Editing a nanobody against a DUF982 domain-containing protein

The target was a DUF982 domain-containing protein from the Brucella/Ochrobactrum group.

Target sequence: MPFFNEASRIYIPAEVDFLRSCFTNAAVLLEESDHNYSGSELASCILMLYEHGLRERSRLTELAARLAHQRYTIRHDLRAMQTNSDIPEGTNNPVVG

Starting nanobody, numbered sequentially along the chain: QVQLVESGGGLVQTGGSLRLSCAASGRNLSRYAFGWFRQAPGKEREFVSSIIWSIDQAFYANSVKGRFTISRDNAKNTVYLQMNSLKAEDTAVYYCAAQPILSDISNPAEDYDYWGQGTQVTVSS

Predicted complex (target, then binder):
């Protein structure tokens, strides 16, 4: 979980363990349901929800997974629209995802 | 783009209730978090409550927890603030605001991009 390595400077060890477990559980939910996500987006969603006061593990995990997938989908829908309308066939540019 | 219009403000006695509405117009409301802010004379605009539309998750300032409830109605494209057990200190102009969910969602007013015109709430003793 490289996304929480710096959290030990801000949060106590029990909080870091909690945040890491939420990440692990949310990643499992997303992967088992075949929902795409970015690890950095998922970590950001977990931290944002935690900072807003969510402390119940299963609720935070579920909402973070849903929000992270939604952010991923919005970003990739925008990229897909750009590809369909503006990018010529045969582009060799790498896909950033 | 989202446009926001508040309604439902008025005069109410201490202990009373009032429901504010924020009619949102625009596409893809699920891409926004919505907030209520308030500003009393001589004070800075302060965060009251917010809701992330798509996941229906609400947040509250400590001063209003247990008394105020934010909600949204998909069919009417409206965000509500139910205010119960009103106190004199709740007297303020209340504003509805929106921010995109692609950004970090935060409480400070400067992170909200779209604002309504405000509606006055006055709580008399």
């Amino acid at each position: 979980m490289p996304f929480f390595n710096e959290a030990s400077r801000i949060y106590i060890p029990a909080e870091v363990d909690f945040l890491r477990s939420c990440f692990t559980n949310a990643a499992v939910l997303l992967e088992e349901s075949d929902h795409n996500y970015s690890g950095s987006e998922l970590a950001s969603c977990i931290l944002m929800l935690y900072e807003h006061g969510l402390r119940e593990r299963s609720r935070l995990t579920e909402l973070a997974a849903r929000l992270a997938h939604q952010r991923y989908t919005i970003r990739h829908d925008l990229r897909a629209m750009q590809t369909n309308s503006d990018i010529p066939e045969g582009t060799n540019n790498p896909v950033v995802g | 783009q989202v446009q926001l219009v508040e309604s439902g403000g008025g005069l109410v006695q201490t202990g009373g209730s009032l429901r504010l509405s924020c009619a949102a117009s625009g596409r893809n409301l699920s891409r926004y978090a919505f907030g209520w802010f308030r500003q009393a004379p001589g004070k800075e605009r302060e965060f009251v409550s917010s809701i992330i539309w798509s996941i229906d998750q609400a947040f509250y300032a400590n001063s209003v927890k247990g008394r105020f409830t934010i909600s949204r109605d998909n069919a009417k494209n409206t965000v509500y603030l139910q205010m119960n057990s009103l106190k004199a200190e709740d007297t303020a102009v209340y504003y509805c605001a929106a921010q995109p969910i692609l950004s970090d969602i935060s409480n400070p007013a400067e992170d909200y991009d779209y604002w309504g015109q405000g509606t006055q709430v006055t709580v008399s003793s």

All structures and binding effects described here were computed, not measured.

The first variant carried S30D in the binder's CDR1 and was predicted to strengthen binding. Both Ser30 and Asp30 hydrogen-bonded to target Gln70 through the backbone, so the contacts did not explain the gain. A negative charge may have suited this arginine-rich stretch of target helix. The variant became the parent sequence, the basis for further edits.

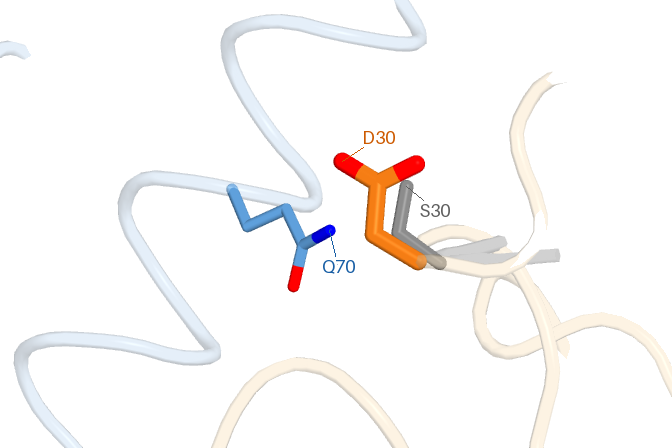
S30D beside target Gln70, with the old side chain in gray, the new one in orange and the target in blue. Each close-up shows one of several predicted models, with close polar atoms joined by dashes; the text goes by what most predictions agree on, which may be fewer bonds.

R31D in CDR1 and L102E in CDR3 were together predicted to be advantageous. Asp31 kept the contact Arg31 had made with target Ile74 and added a hydrogen bond to Gln70. Glu102 gave up the leucine's packing against target Arg71 and Arg75, but retained the Ile74 contact and a backbone hydrogen bond to Arg75. Nearby, binder Asp104 gained a salt bridge to target Arg71. Better charge complementarity was a plausible cause, though neither edit could be credited alone. Both entered the parent sequence.

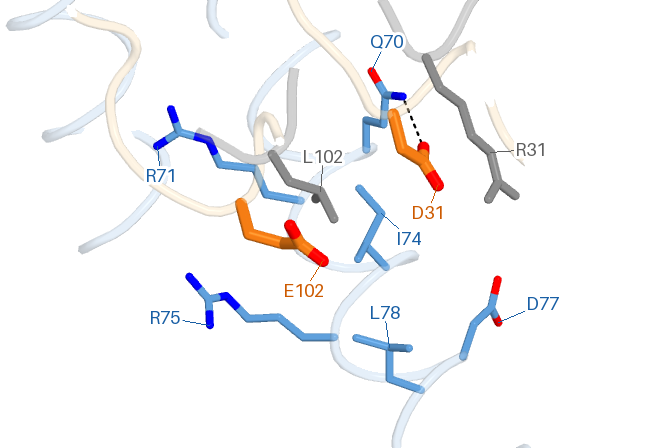
R31D and L102E with target Gln70, Arg71, Ile74 and Arg75.

The reversions D30S and E102L were predicted to be tolerated, with little net change. Ser30 kept the backbone bond to target Gln70, while Leu102 lay against Arg71, Ile74 and Arg75 and bonded to Arg71 through its backbone. Binder Ile52 and Ile101 gained packing on target Met48 and Arg71, respectively, but Arg71 lost its hydrogen bond with binder Ser103 and its salt bridge with Asp104. Nonpolar contact apparently made up for polar contact. The parent sequence stayed as it was.

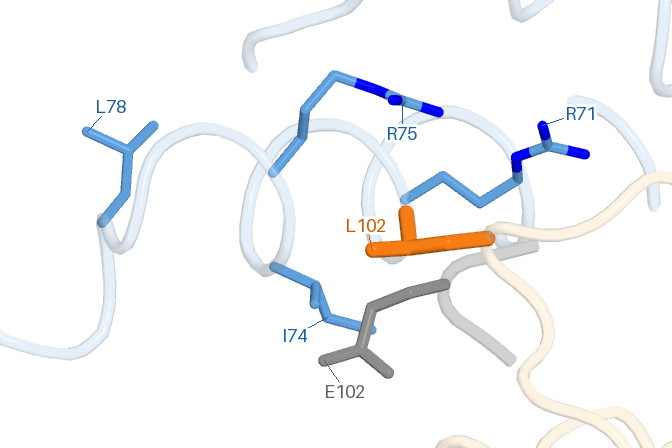
E102L among target Arg71, Ile74, Arg75 and Leu78.

In CDR2, Q57N was predicted to weaken binding greatly. Gln57 had hydrogen-bonded to target Arg59 while resting against Leu54 and Leu63. Asparagine, with the same amide on a chain one methylene shorter, kept Arg59 and Leu63 but no longer reached Leu54 in the target's loop. Length therefore seemed to matter even when the hydrogen bond survived. The edit was dropped.

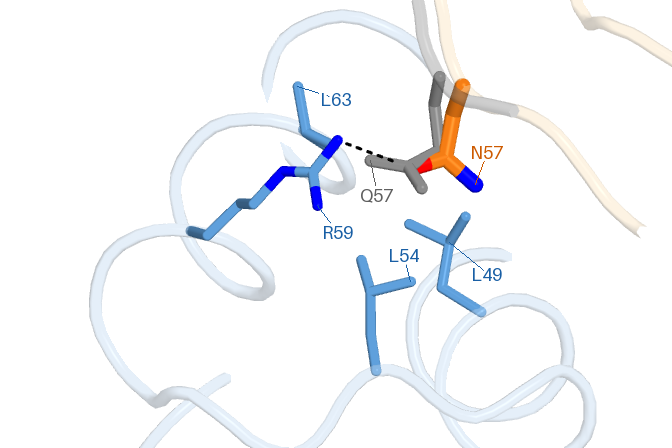
Q57N with target Leu49, Leu54, Arg59 and Leu63.

Combining F59Y in CDR2 with S106Y in CDR3 was predicted to be highly damaging, and neither was kept. In the parent sequence, Phe59 leaned on target His52 and Ser106 had no consistent partner. The variant could not be placed reliably on the target, leaving its contacts unknown. Either an added hydroxyl at 59 or a bulky ring at 106 might have disturbed the fit.

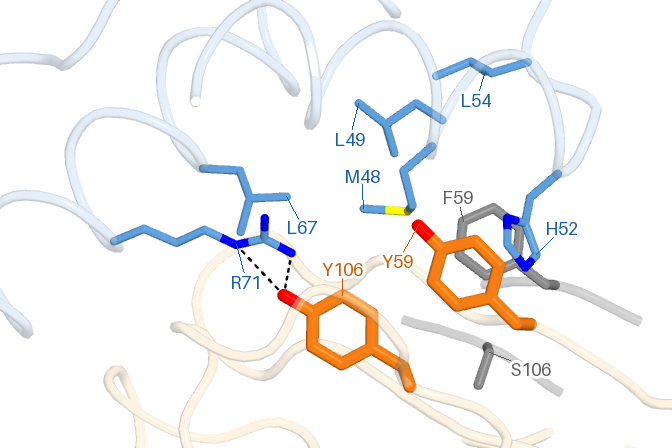
F59Y and S106Y with target Met48, His52, Leu54 and Arg71.

The CDR2 edit I55E was predicted to weaken binding severely. Ile55 had packed against target Leu63 and Arg66, and with glutamate no dependable binding geometry emerged. Although an arginine looks like a natural partner for an acid, its side chain also offers a hydrocarbon stalk. The isoleucine probably covered that stalk and the leucine, a setting where burying a carboxylate would be costly. Ile55 stayed.

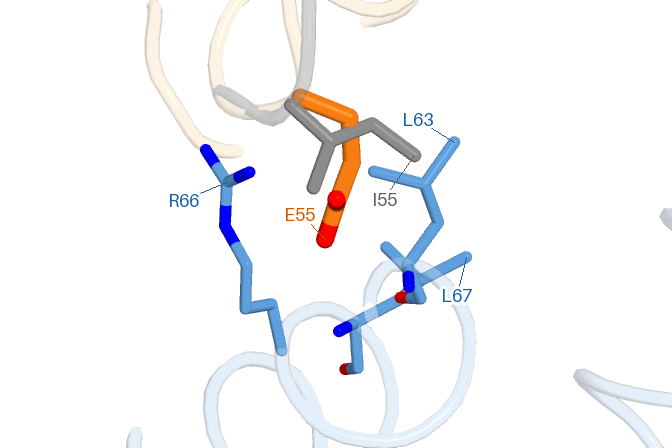
I55E laid onto the parent sequence's pose, with target Leu63, Arg66 and Leu67.

A variant with I52F and F59Y, both in CDR2, was predicted to be very damaging and was set aside. Ile52 had contacted target Leu67, and Phe59 target His52, but the new complex was too uncertain to interpret. A ring at 52 may have crowded the interface. F59Y had now appeared in two heavy losses, which cast suspicion on it without isolating its effect.

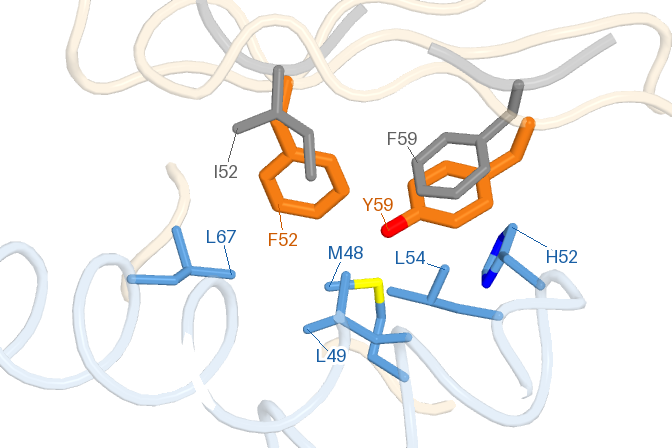
I52F and F59Y with target Met48, His52, Leu54 and Leu67.

Pairing Q57I in CDR2 with P100S in CDR3 was predicted to weaken binding sharply. Ile57 still touched target Leu63 but lost both Leu54 and the hydrogen bond to Arg59, while binder Ile55 picked up target Leu67. This fitted a need for glutamine's reach and polar tip. Position 100 had no stable target contact before or after, yet removing its proline could have loosened the loop. Neither edit was carried forward.

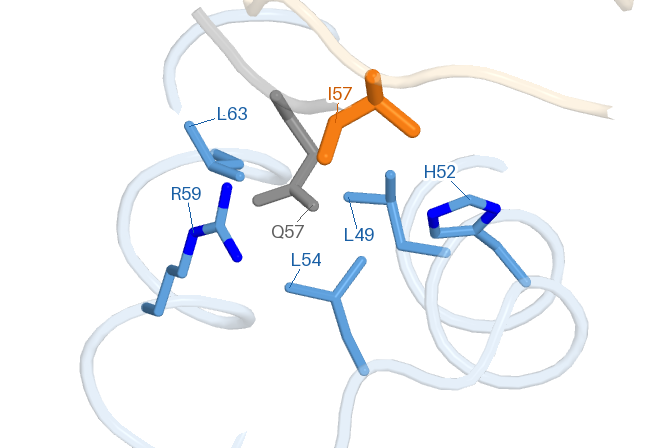
Q57I with target Leu54, Arg59 and Leu63.

Together, R27S in CDR1 and N107I in CDR3 were predicted to be strongly damaging and were discarded. Arg27 had only grazed target Asn84, and Ser27 found no lasting partner. Ile107 packed against target His52, which Asn107 had merely brushed in the parent sequence. These small shifts did not account for so large a loss.

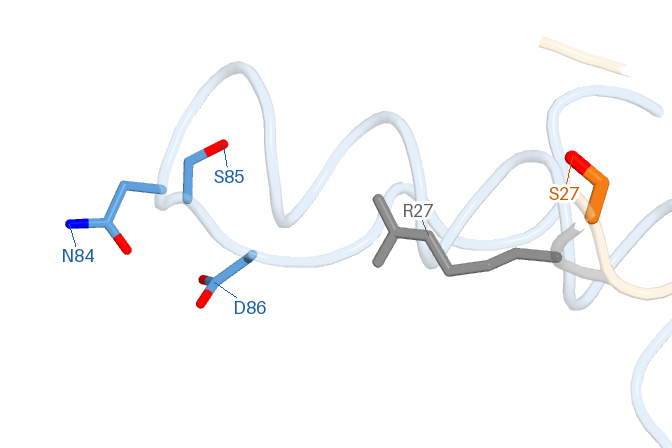
R27S near target Asn84, Ser85 and Asp86.

D31N in CDR1 with I101L in CDR3 was predicted to weaken binding substantially. Asn31 stayed against target Ile74 but lacked the hydrogen bond to Gln70. Leu101 kept its contact with target Leu67 and its backbone bond to Arg71, yet lost the isoleucine's packing on Gln70 and Ile74. The missing charge, the shifted branch point or both could have been responsible. The parent sequence was retained.

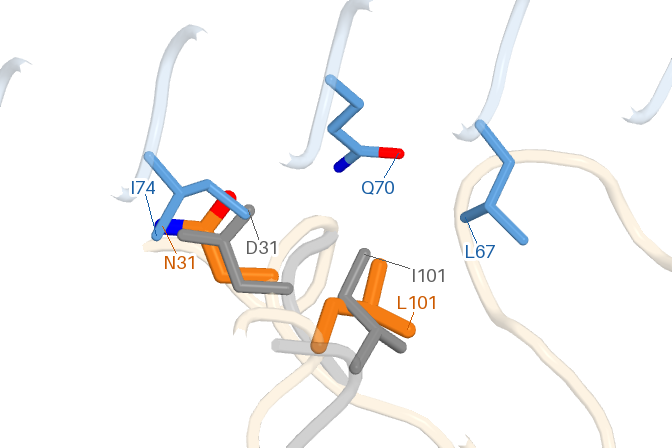
D31N and I101L with target Leu67, Gln70 and Ile74.

When D31N was combined with F59L in CDR2, the variant was predicted to be highly damaging. Here Asn31 held on to both target Gln70 and Ile74, and Leu59 still met His52. Binder Ser54 lost its backbone hydrogen bond to target Arg66, although binder Ile52 and Ile101 gained packing on target Met48 and Arg71. Since the edited residues kept their partners, the charge at 31 or the aromatic ring at 59 may have mattered in itself. Neither edit was adopted.

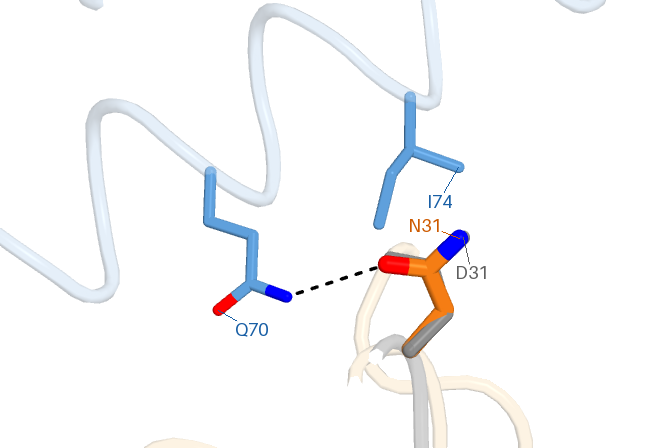
D31N beside target Gln70 and Ile74.

The reversion D31R, joined by P108R in CDR3, was predicted to be tolerated but brought no clear gain, so the parent sequence stood. Arg31 stayed on target Ile74 and traded the Gln70 hydrogen bond for a salt bridge to Asp77. Arg108, like the proline, made no steady contact, and binder Phe59 gained packing on target Leu54. Position 31 seemed able to use either charge by changing partners.

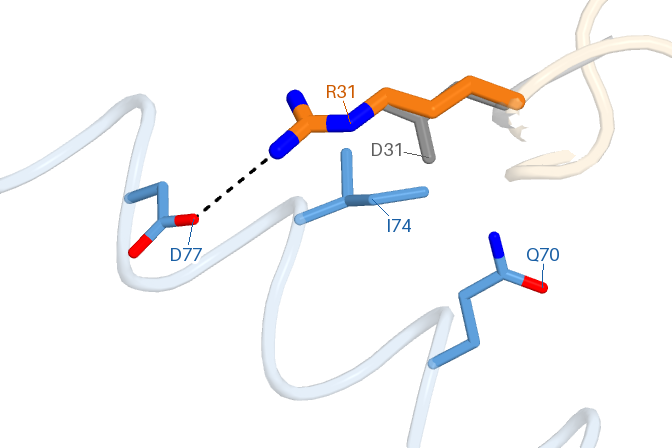
D31R with target Gln70, Ile74 and Asp77.

On its own, D31L was predicted to weaken binding greatly and was not kept. Leucine preserved the packing on target Ile74, but its side chain could not hydrogen-bond to Gln70, and binder Glu102 also lost its backbone bond to target Arg75. This single edit suggested that covering Ile74 was insufficient without a polar or charged interaction as well.

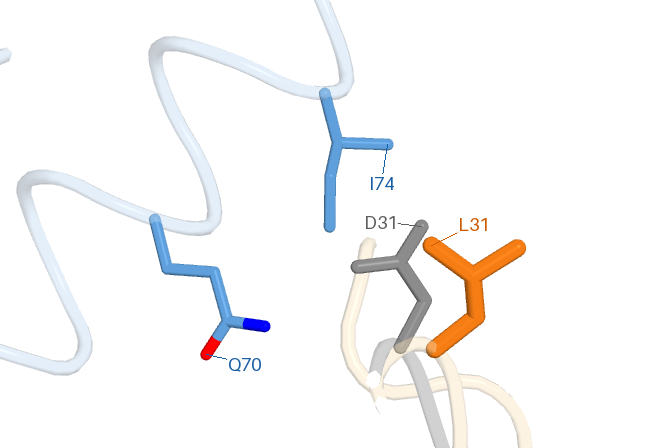
D31L beside target Gln70 and Ile74.

With S103R in CDR3 as its companion, D31R was predicted to leave binding about the same. Arg31 again touched target Ile74 and paired with Asp77 in place of Gln70, and binder Phe59 again reached target Leu54. Arg103 kept the serine's hydrogen bond to target Arg71. That bond used the backbone, which probably explained why so different a side chain could fit. The parent sequence was unchanged.

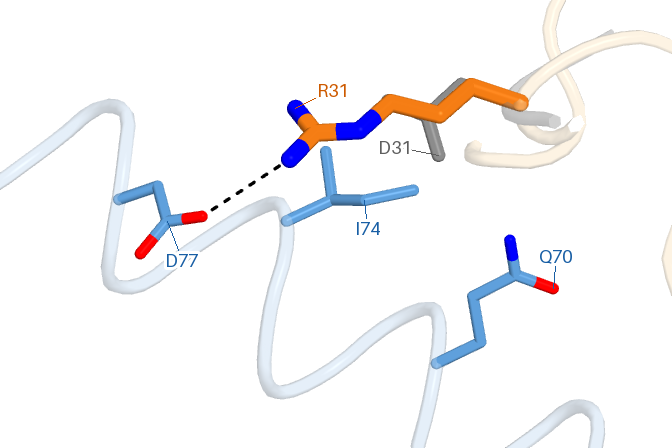
D31R among target Gln70, Ile74 and Asp77.

R27G in CDR1 and I52N in CDR2 were jointly predicted to be severely damaging. In the parent sequence, Arg27 made only slight contact with target Asn84, while Ile52 sat against target Leu67. The variant yielded no trustworthy placement on the target, so its contacts could not be read. A polar amide at 52 may have been a poor partner for that leucine, though glycine at 27 could also have made CDR1 too flexible. Both edits were left behind.

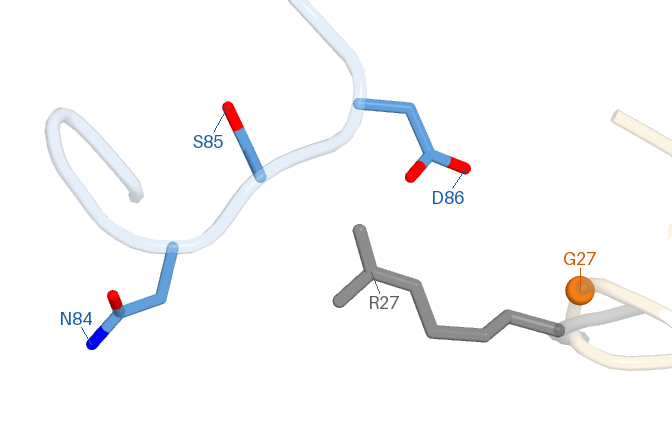
R27G laid onto the parent sequence's pose, near target Asn84, Ser85 and Asp86.

The CDR3 edits I105L and P108R were predicted to strengthen binding, and both were adopted. Ile105 had packed on target Met48, whereas Leu105 spanned Met48 and His52 and made a backbone hydrogen bond to His52. Binder Phe59 gained target Leu54, and position 108 still lacked a consistent partner. Leucine branches farther from the backbone, which may have helped it bridge successive turns of the target helix. The contacts pointed to I105L, but it was never tested alone.

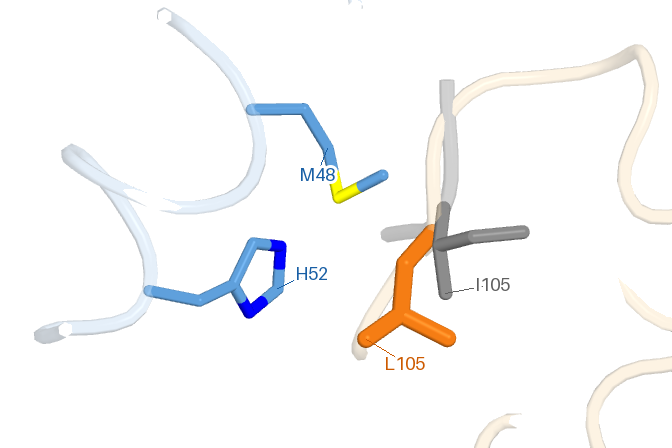
I105L with target Met48 and His52.

That variant was the best overall. It carried S30D, R31D, L102E, I105L and P108R and was predicted to bind far better than the starting nanobody. Its interface was modelled with confidence and included a salt bridge from binder Asp31 to target Arg79.

Final sequence: QVQLVESGGGLVQTGGSLRLSCAASGRNLDDYAFGWFRQAPGKEREFVSSIIWSIDQAFYANSVKGRFTISRDNAKNTVYLQMNSLKAEDTAVYYCAAQPIESDLSNRAEDYDYWGQGTQVTVSS

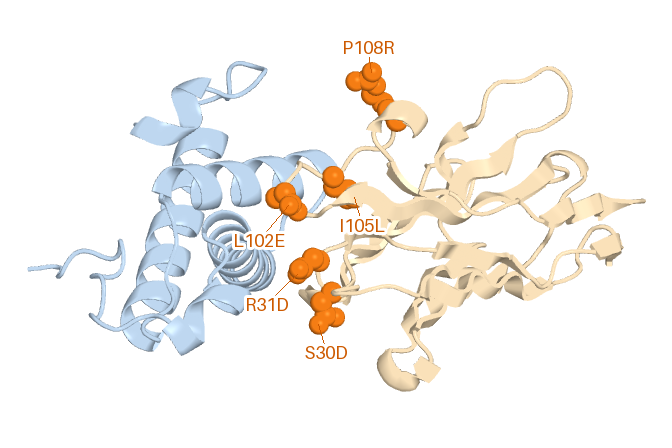
The final complex, with the target in pale blue, the binder in pale orange and the side chains that differ from the start as orange spheres.

Overall, the predictions favored acidic binder residues along the target helix bearing Gln70, Arg71, Arg75 and Arg79, namely Asp30, Asp31, Glu102 and Asp104. There was some latitude, since Ser30 with Leu102 did about as well, as did variants in which Arg31 paired with target Asp77. Every variant with an uncharged residue at 31 fared much worse. In CDR3, the favored arrangement combined backbone hydrogen bonds from positions 101 to 103 to target Arg71 and Arg75 with nonpolar packing from binder Ile101 on that helix and Leu105 on target Met48 and His52.

In CDR2, the predictions favored the original residues: Ile52 on target Leu67, Ile55 on Leu63 and Arg66, Phe59 on His52 and Leu54, and Gln57 reaching both Leu54 and Arg59. The clearest things to avoid in the binder were an acid at 55, a shorter amide at 57 and leucine at 31. Replacements at 52, 59 and 101 also looked risky, though they were seen only alongside other edits.